# Substitutions in a minibinder against PduA

The starting design was an 84-residue minibinder directed at the bacterial propanediol utilization protein PduA. It had no reliably predicted position on the target, so no interface contacts could be assigned to it.

Target sequence: MSDVSELRGSALGFVETQGKTAATLAADAMVKAANVRLVTMQQPGGGIITVIVRGDVGAVKAAVDAGEAAAKVVGKVRSAHVIPRPHDDVEDLLERPPVR

Starting binder sequence: DVRLEVDKSKFEKKNAMQQFKVLIREVRKKGFEVLRAVLQPDEEDPKGNSGVAFLRVRSKSGRILLVIAEFSKNGLYSLEFLAQ

All structures and outcomes described here were computed, and none was tested experimentally. Each variant was made from, and compared with, the current lead, meaning the best design up to that point. Substitutions always refer to the binder.

## L39F

L39F, in the binder's first strand, was predicted to weaken binding. It exchanged a branched aliphatic side chain for a larger aromatic one, but neither design was placed reliably enough for contacts to explain the loss.

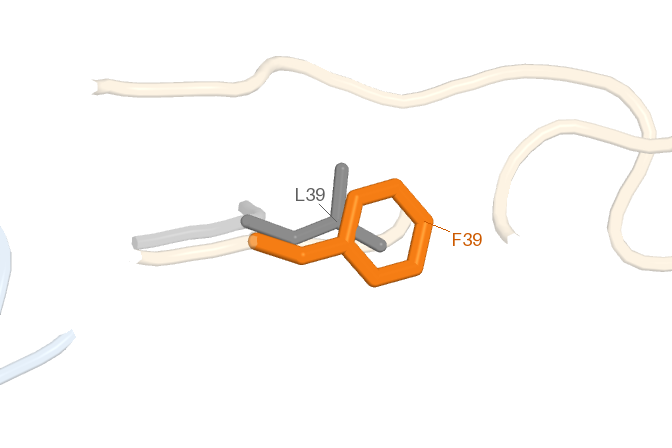
The L39F site, with the old side chain in gray and the new one in orange; target residues, blue in close-ups, are too distant to be drawn here. Throughout, dashed lines are the polar contacts of just the one model drawn; some don't hold up in repeat predictions, and the text doesn't count them.

## V38K

V38K came out behind the starting design in the prediction. Lysine put a long, charged side chain in place of a small hydrophobic one well suited to a strand. Either difference could have mattered, but the binding mode remained uncertain.

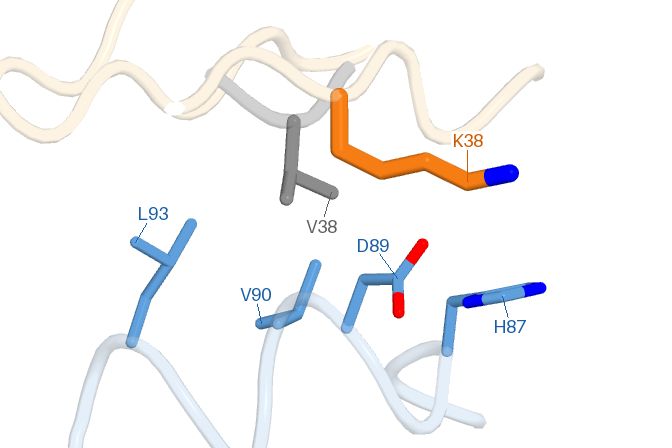
V38K with target residues His87, Asp89, Val90 and Leu93.

## Q40S

Q40S, further along the first strand, was predicted to be deleterious. Serine is polar but lacks the reach and the amide group of glutamine. Without a dependable model of the complex, the loss could not be traced to a contact.

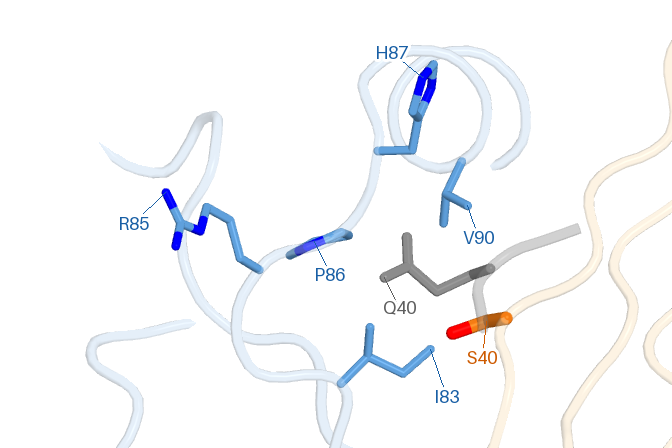
Q40S with target residues Ile83, Arg85, Pro86, His87 and Val90.

## V52A

V52A was predicted to be neutral and was not carried forward. Trimming this second-strand side chain to a methyl group left the binder's placement unresolved.

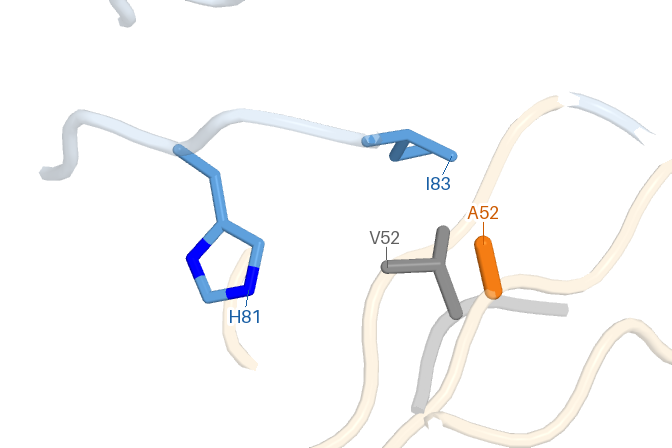
V52A with target residues His81 and Ile83.

## R58L

R58L came out about level with the starting design in the prediction and was not kept. Trading a positive charge for a hydrophobic group on the second strand produced no well-defined complex.

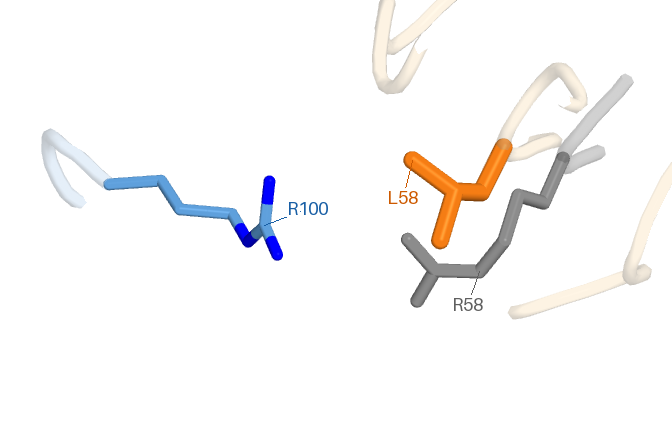
R58L with target residue Arg100.

## R36H

Weaker binding was predicted for R36H. Histidine is shorter than arginine and mostly uncharged, but the complex was too uncertain to show whether length or charge mattered at this first-strand position.

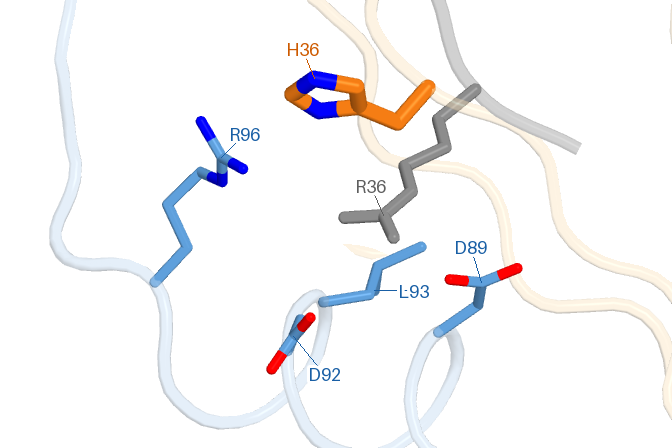
R36H with target residues Asp89, Asp92, Leu93 and Arg96.

## Q40I

Q40I fell behind the starting design in the prediction. The branched hydrocarbon side chain of isoleucine cannot form hydrogen bonds as glutamine can, although no partner could be assigned to either residue.

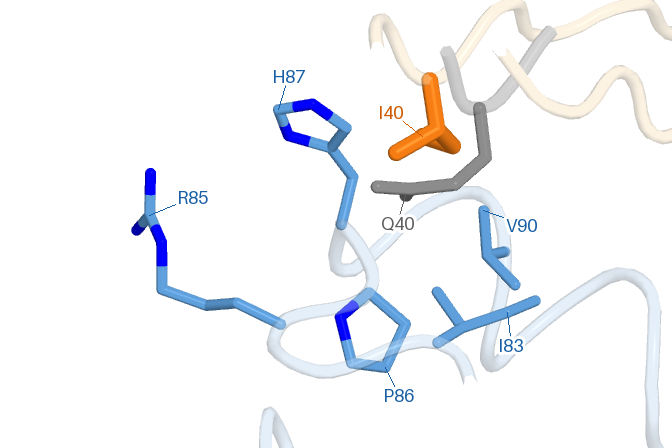
Q40I with target residues Ile83, Arg85, Pro86, His87 and Val90.

## Q40W

Q40W was predicted to be deleterious, and the starting design remained the current lead. The placement was again unreliable. Small polar, aliphatic and aromatic replacements had all fared worse, suggesting a preference for glutamine itself.

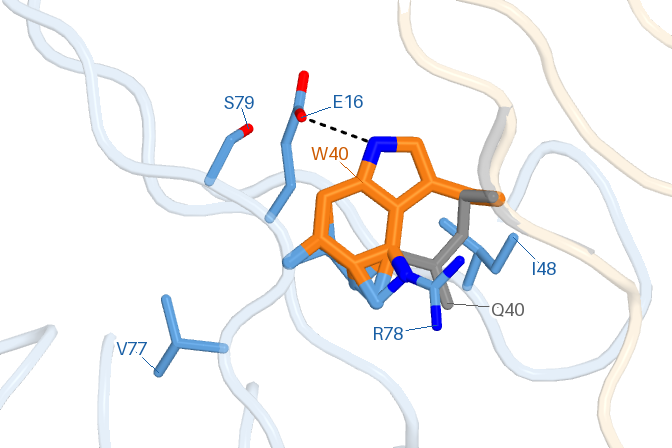
Q40W, with the old binder laid onto the new pose, and target residues Glu16, Ile48, Val77, Arg78 and Ser79.

## E70F/A83F

E70F/A83F was predicted to strengthen binding greatly and became the current lead. The binder now took up a well-defined position. Phe70, in its third strand, lay against Phe14 and His81 on the target's strands. Phe83, in its fourth strand, rested on target Pro44 and formed a backbone hydrogen bond to target Gln42.

An aromatic ring plausibly suited the Phe14 and His81 surface better than a carboxylate, which is costly to remove from water. Phenylalanine also offered more surface than alanine for covering a proline ring, whereas the backbone hydrogen bond needed no particular side chain. Because the substitutions came together, the gain could not be assigned to either alone.

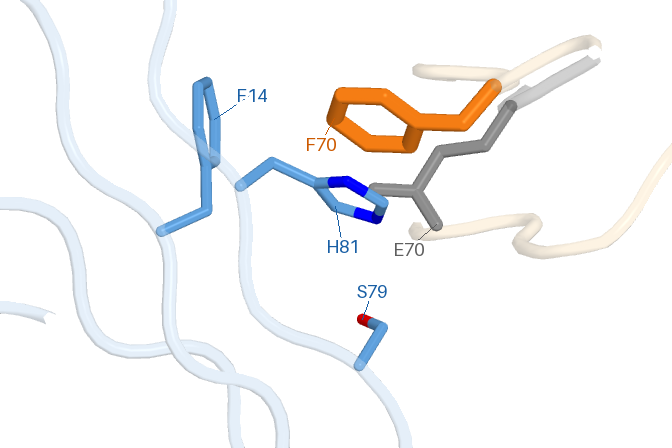
E70F with target residues Phe14, Ser79 and His81.

## V2L/Q40S

V2L/Q40S came out behind the current lead in the prediction. Binder Gln40 had hydrogen-bonded to the backbone of Arg85 and His87 in a target loop, while fitting against Pro86, His87 and Val90. Serine kept only a glancing contact with Val90. Near the binder's N terminus, Val2 had grazed target Pro44, whereas Leu2 found no consistent partner.

Elsewhere, binder Arg36 gained a salt bridge with target Asp89, and binder Arg56 lost its hydrogen bond to the backbone of target Glu95. Serine was probably too short to reach the loop, consistent with the earlier result for Q40S alone, but V2L may also have contributed.

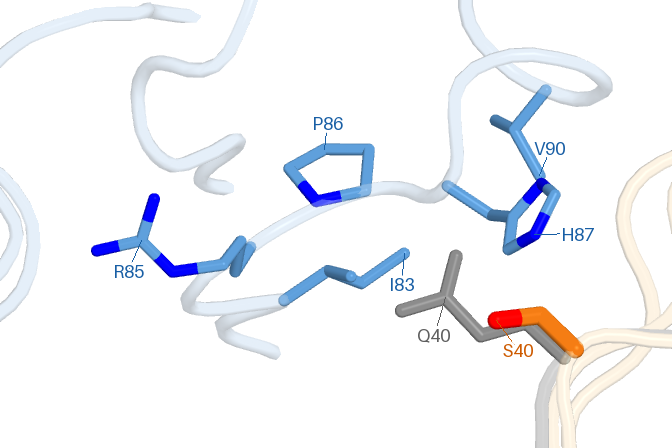
Q40S in the V2L/Q40S variant, with target residues Ile83, Arg85, Pro86, His87 and Val90.

## Y77E

Y77E was predicted to be beneficial and joined E70F/A83F in the current lead. Tyr77, in the binder's fourth strand, had leaned on target His81, while Glu77 made no persistent contact with the target. The contacts therefore did not explain the improvement, although they suggested that the tyrosine was dispensable.

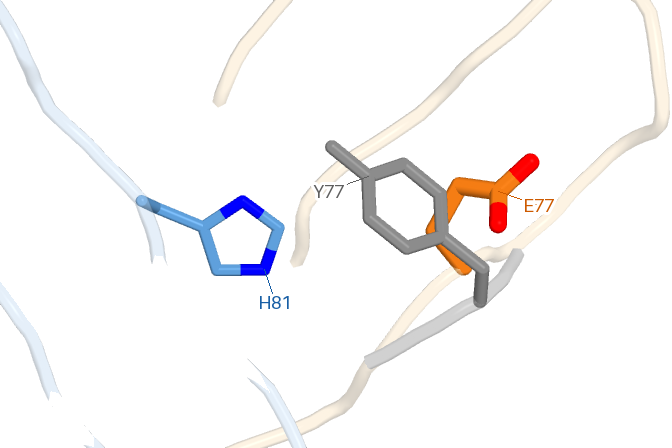
Y77E with target residue His81.

## L82Y

L82Y was predicted to weaken binding. Both leucine and tyrosine at this fourth-strand position sat against target Gln42, Thr50 and Ile52, so no change of partners accounted for the result. The larger, more rigid ring and its hydroxyl may have fitted the same patch less comfortably.

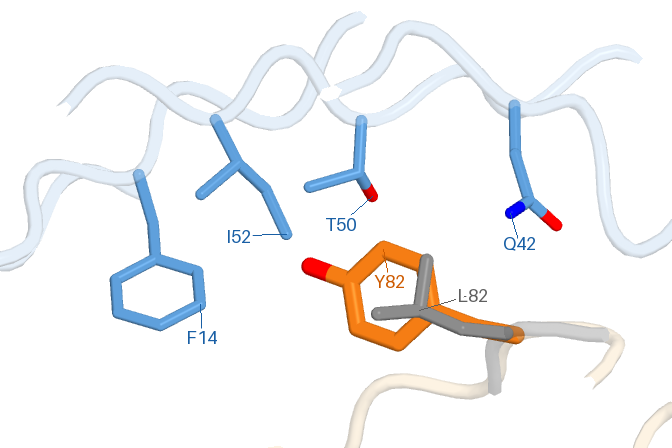
L82Y with target residues Phe14, Gln42, Thr50 and Ile52.

## D1E

D1E left predicted binding essentially unchanged and was not retained. Binder Asp1 had brushed Pro44 and Gly45 in a target loop. The longer Glu1 settled against Gly45, and binder Val2 gained a main-chain hydrogen bond with the backbone of Pro44. Such additions may count for little at a mobile chain end.

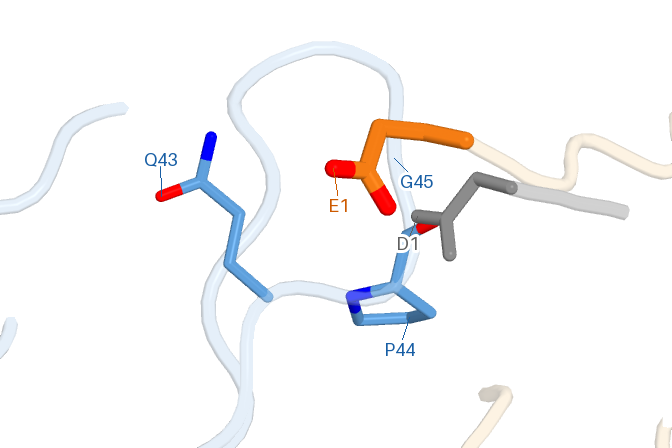
D1E with target residues Gln43, Pro44 and Gly45.

## L82V

The prediction for L82V was neutral, and the current lead kept Leu82. Leucine's close contact with target Gln42, Thr50 and Ile52 gave way to marginal contact with target Thr40, Gln42 and Ile52. Together with L82Y, this suggested that the site tolerated a smaller aliphatic residue more readily than a bulky, more polar one.

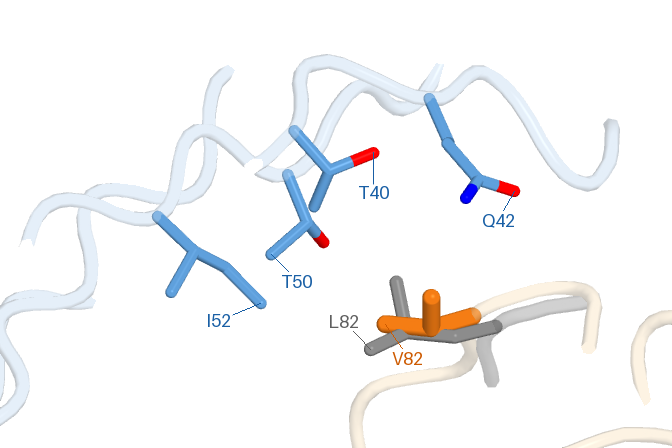
L82V with target residues Thr40, Gln42, Thr50 and Ile52.

## Q40M

Q40M was predicted to be strongly deleterious. Methionine preserved the packing against target Pro86, His87 and Val90 and extended it to Ile83, while binder Glu80 gained a hydrogen bond to target Thr50. However, the hydrogen bonds to the backbone of target Arg85 and His87 disappeared. Added nonpolar contact apparently could not compensate for leaving those backbone groups without their polar partner.

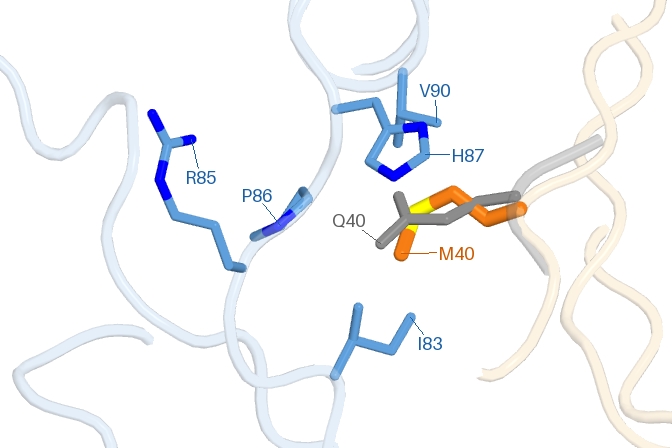
Q40M with target residues Ile83, Arg85, Pro86, His87 and Val90.

## F70S

F70S came out far behind in the prediction. In the current lead, binder Phe70 covered target Phe14, His81 and Ile83, whereas serine only skimmed His81. Binder Ser78 and Glu80 also lost their hydrogen bonds to target His81 and Ser79, respectively, and binder Arg56 lost its packing against target Pro97.

New contacts did not make up the deficit: binder Gln40 met target Ile83, binder Phe54 met target Phe14, and Glu80 formed a salt bridge with target Arg78. Since binder Phe83 was still present, this variant isolated the importance of Phe70, which probably anchored the binder on this largely nonpolar patch.

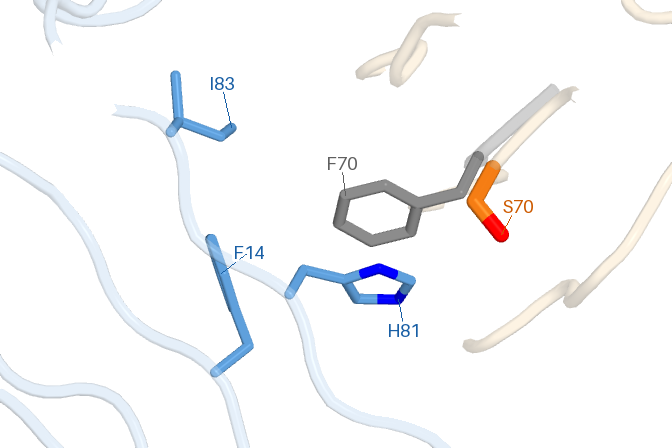
F70S with target residues Phe14, His81 and Ile83.

## Q40E

Q40E was predicted to weaken binding sharply. Glutamate, nearly identical to glutamine in shape, still lay against target Pro86, His87 and Val90 and kept the hydrogen bond to the His87 backbone, but lost the one to Arg85. Binder Glu80 gained a hydrogen bond to target Thr50, while binder Phe70 and Leu82 lost their packing against target Ile83 and Thr50, respectively.

An amide can both donate and accept hydrogen bonds, whereas a carboxylate can only accept them. The loop thus appeared to need glutamine's donor group, and partly burying a negative charge may have added to the cost.

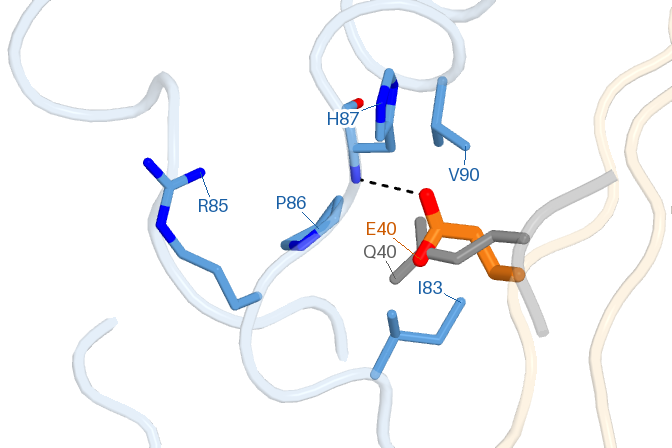
Q40E with target residues Ile83, Arg85, Pro86, His87 and Val90.

## E43N

E43N was predicted to make little difference and was not adopted. Glu43, in a binder loop, had formed a salt bridge with target Arg85, and asparagine made no lasting contact. The ion pair seemed to contribute little, as is common where water competes for both charges.

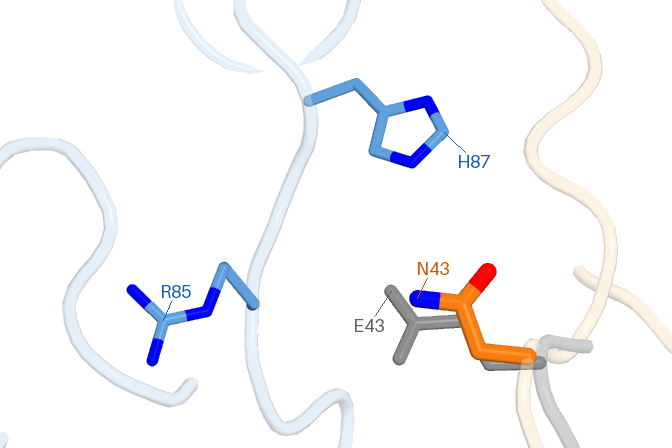
E43N with target residues Arg85 and His87.

## E80I

E80I came out ahead in the prediction and became the current lead. Glu80, in the binder's fourth strand, had hydrogen-bonded to target Ser79 but also pressed against target Glu16, bringing negative charges together. Ile80 instead nestled against target Phe14 and Thr50, and binder Ser78 gained packing against target His81.

Relief of charge repulsion and better coverage of the hydrophobic patch probably outweighed the lost hydrogen bond. Isoleucine's preference for strands may also have helped, but this variant could not separate these effects.

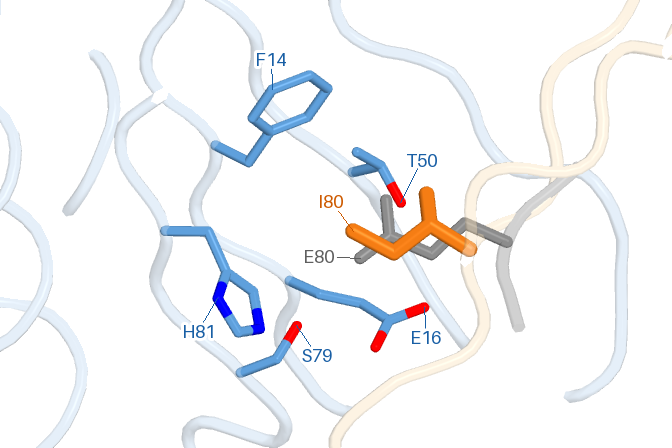
E80I with target residues Phe14, Glu16, Thr50, Ser79 and His81.

## E70F/Y77E/E80I/A83F and the PduA surface

The best design overall carried E70F/Y77E/E80I/A83F. It came out far ahead of the starting design in the prediction, and its interface was modelled with confidence.

Final binder sequence: DVRLEVDKSKFEKKNAMQQFKVLIREVRKKGFEVLRAVLQPDEEDPKGNSGVAFLRVRSKSGRILLVIAFFSKNGLESLIFLFQ

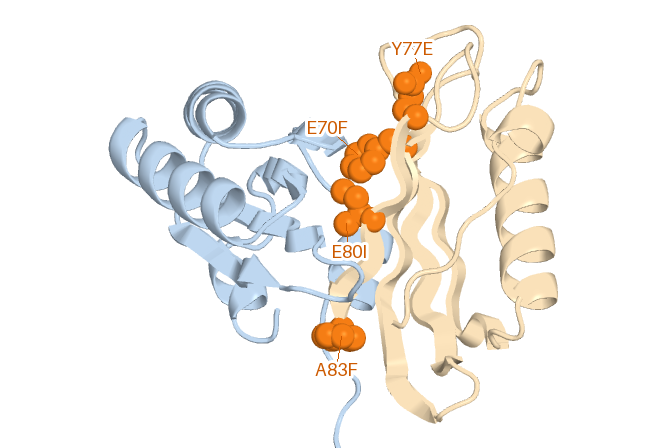
The whole final complex, with the target in pale blue, the binder in pale orange and the side chains that differ from the start as orange spheres.

The predictions favored a hydrophobic binder face over the target's strands. At its center was an aromatic ring at position 70, covering target Phe14, His81 and Ile83, with binder Ile68 and Ile80 also meeting Phe14. Position 82 was best served by a modest aliphatic residue, either leucine or valine. Binder Phe81 and Phe83 lay against target Pro44, although A83F was never assessed alone. Binder Val38 and Phe54 extended the nonpolar contact to Val90 and Leu93 in a target helix.

The clearest polar preference was for glutamine at binder position 40, whose amide engaged the backbone of target Arg85 and His87. Every replacement tried there was predicted to weaken binding. Glutamate was favored over tyrosine at position 77 for reasons the contacts did not reveal, while the substitutions at loop positions 1 and 43 mattered little. The predictions argued against losing the amide at position 40, putting a small polar residue at position 70, enlarging position 82 to tyrosine, or leaving a negative charge at position 80 beside target Glu16.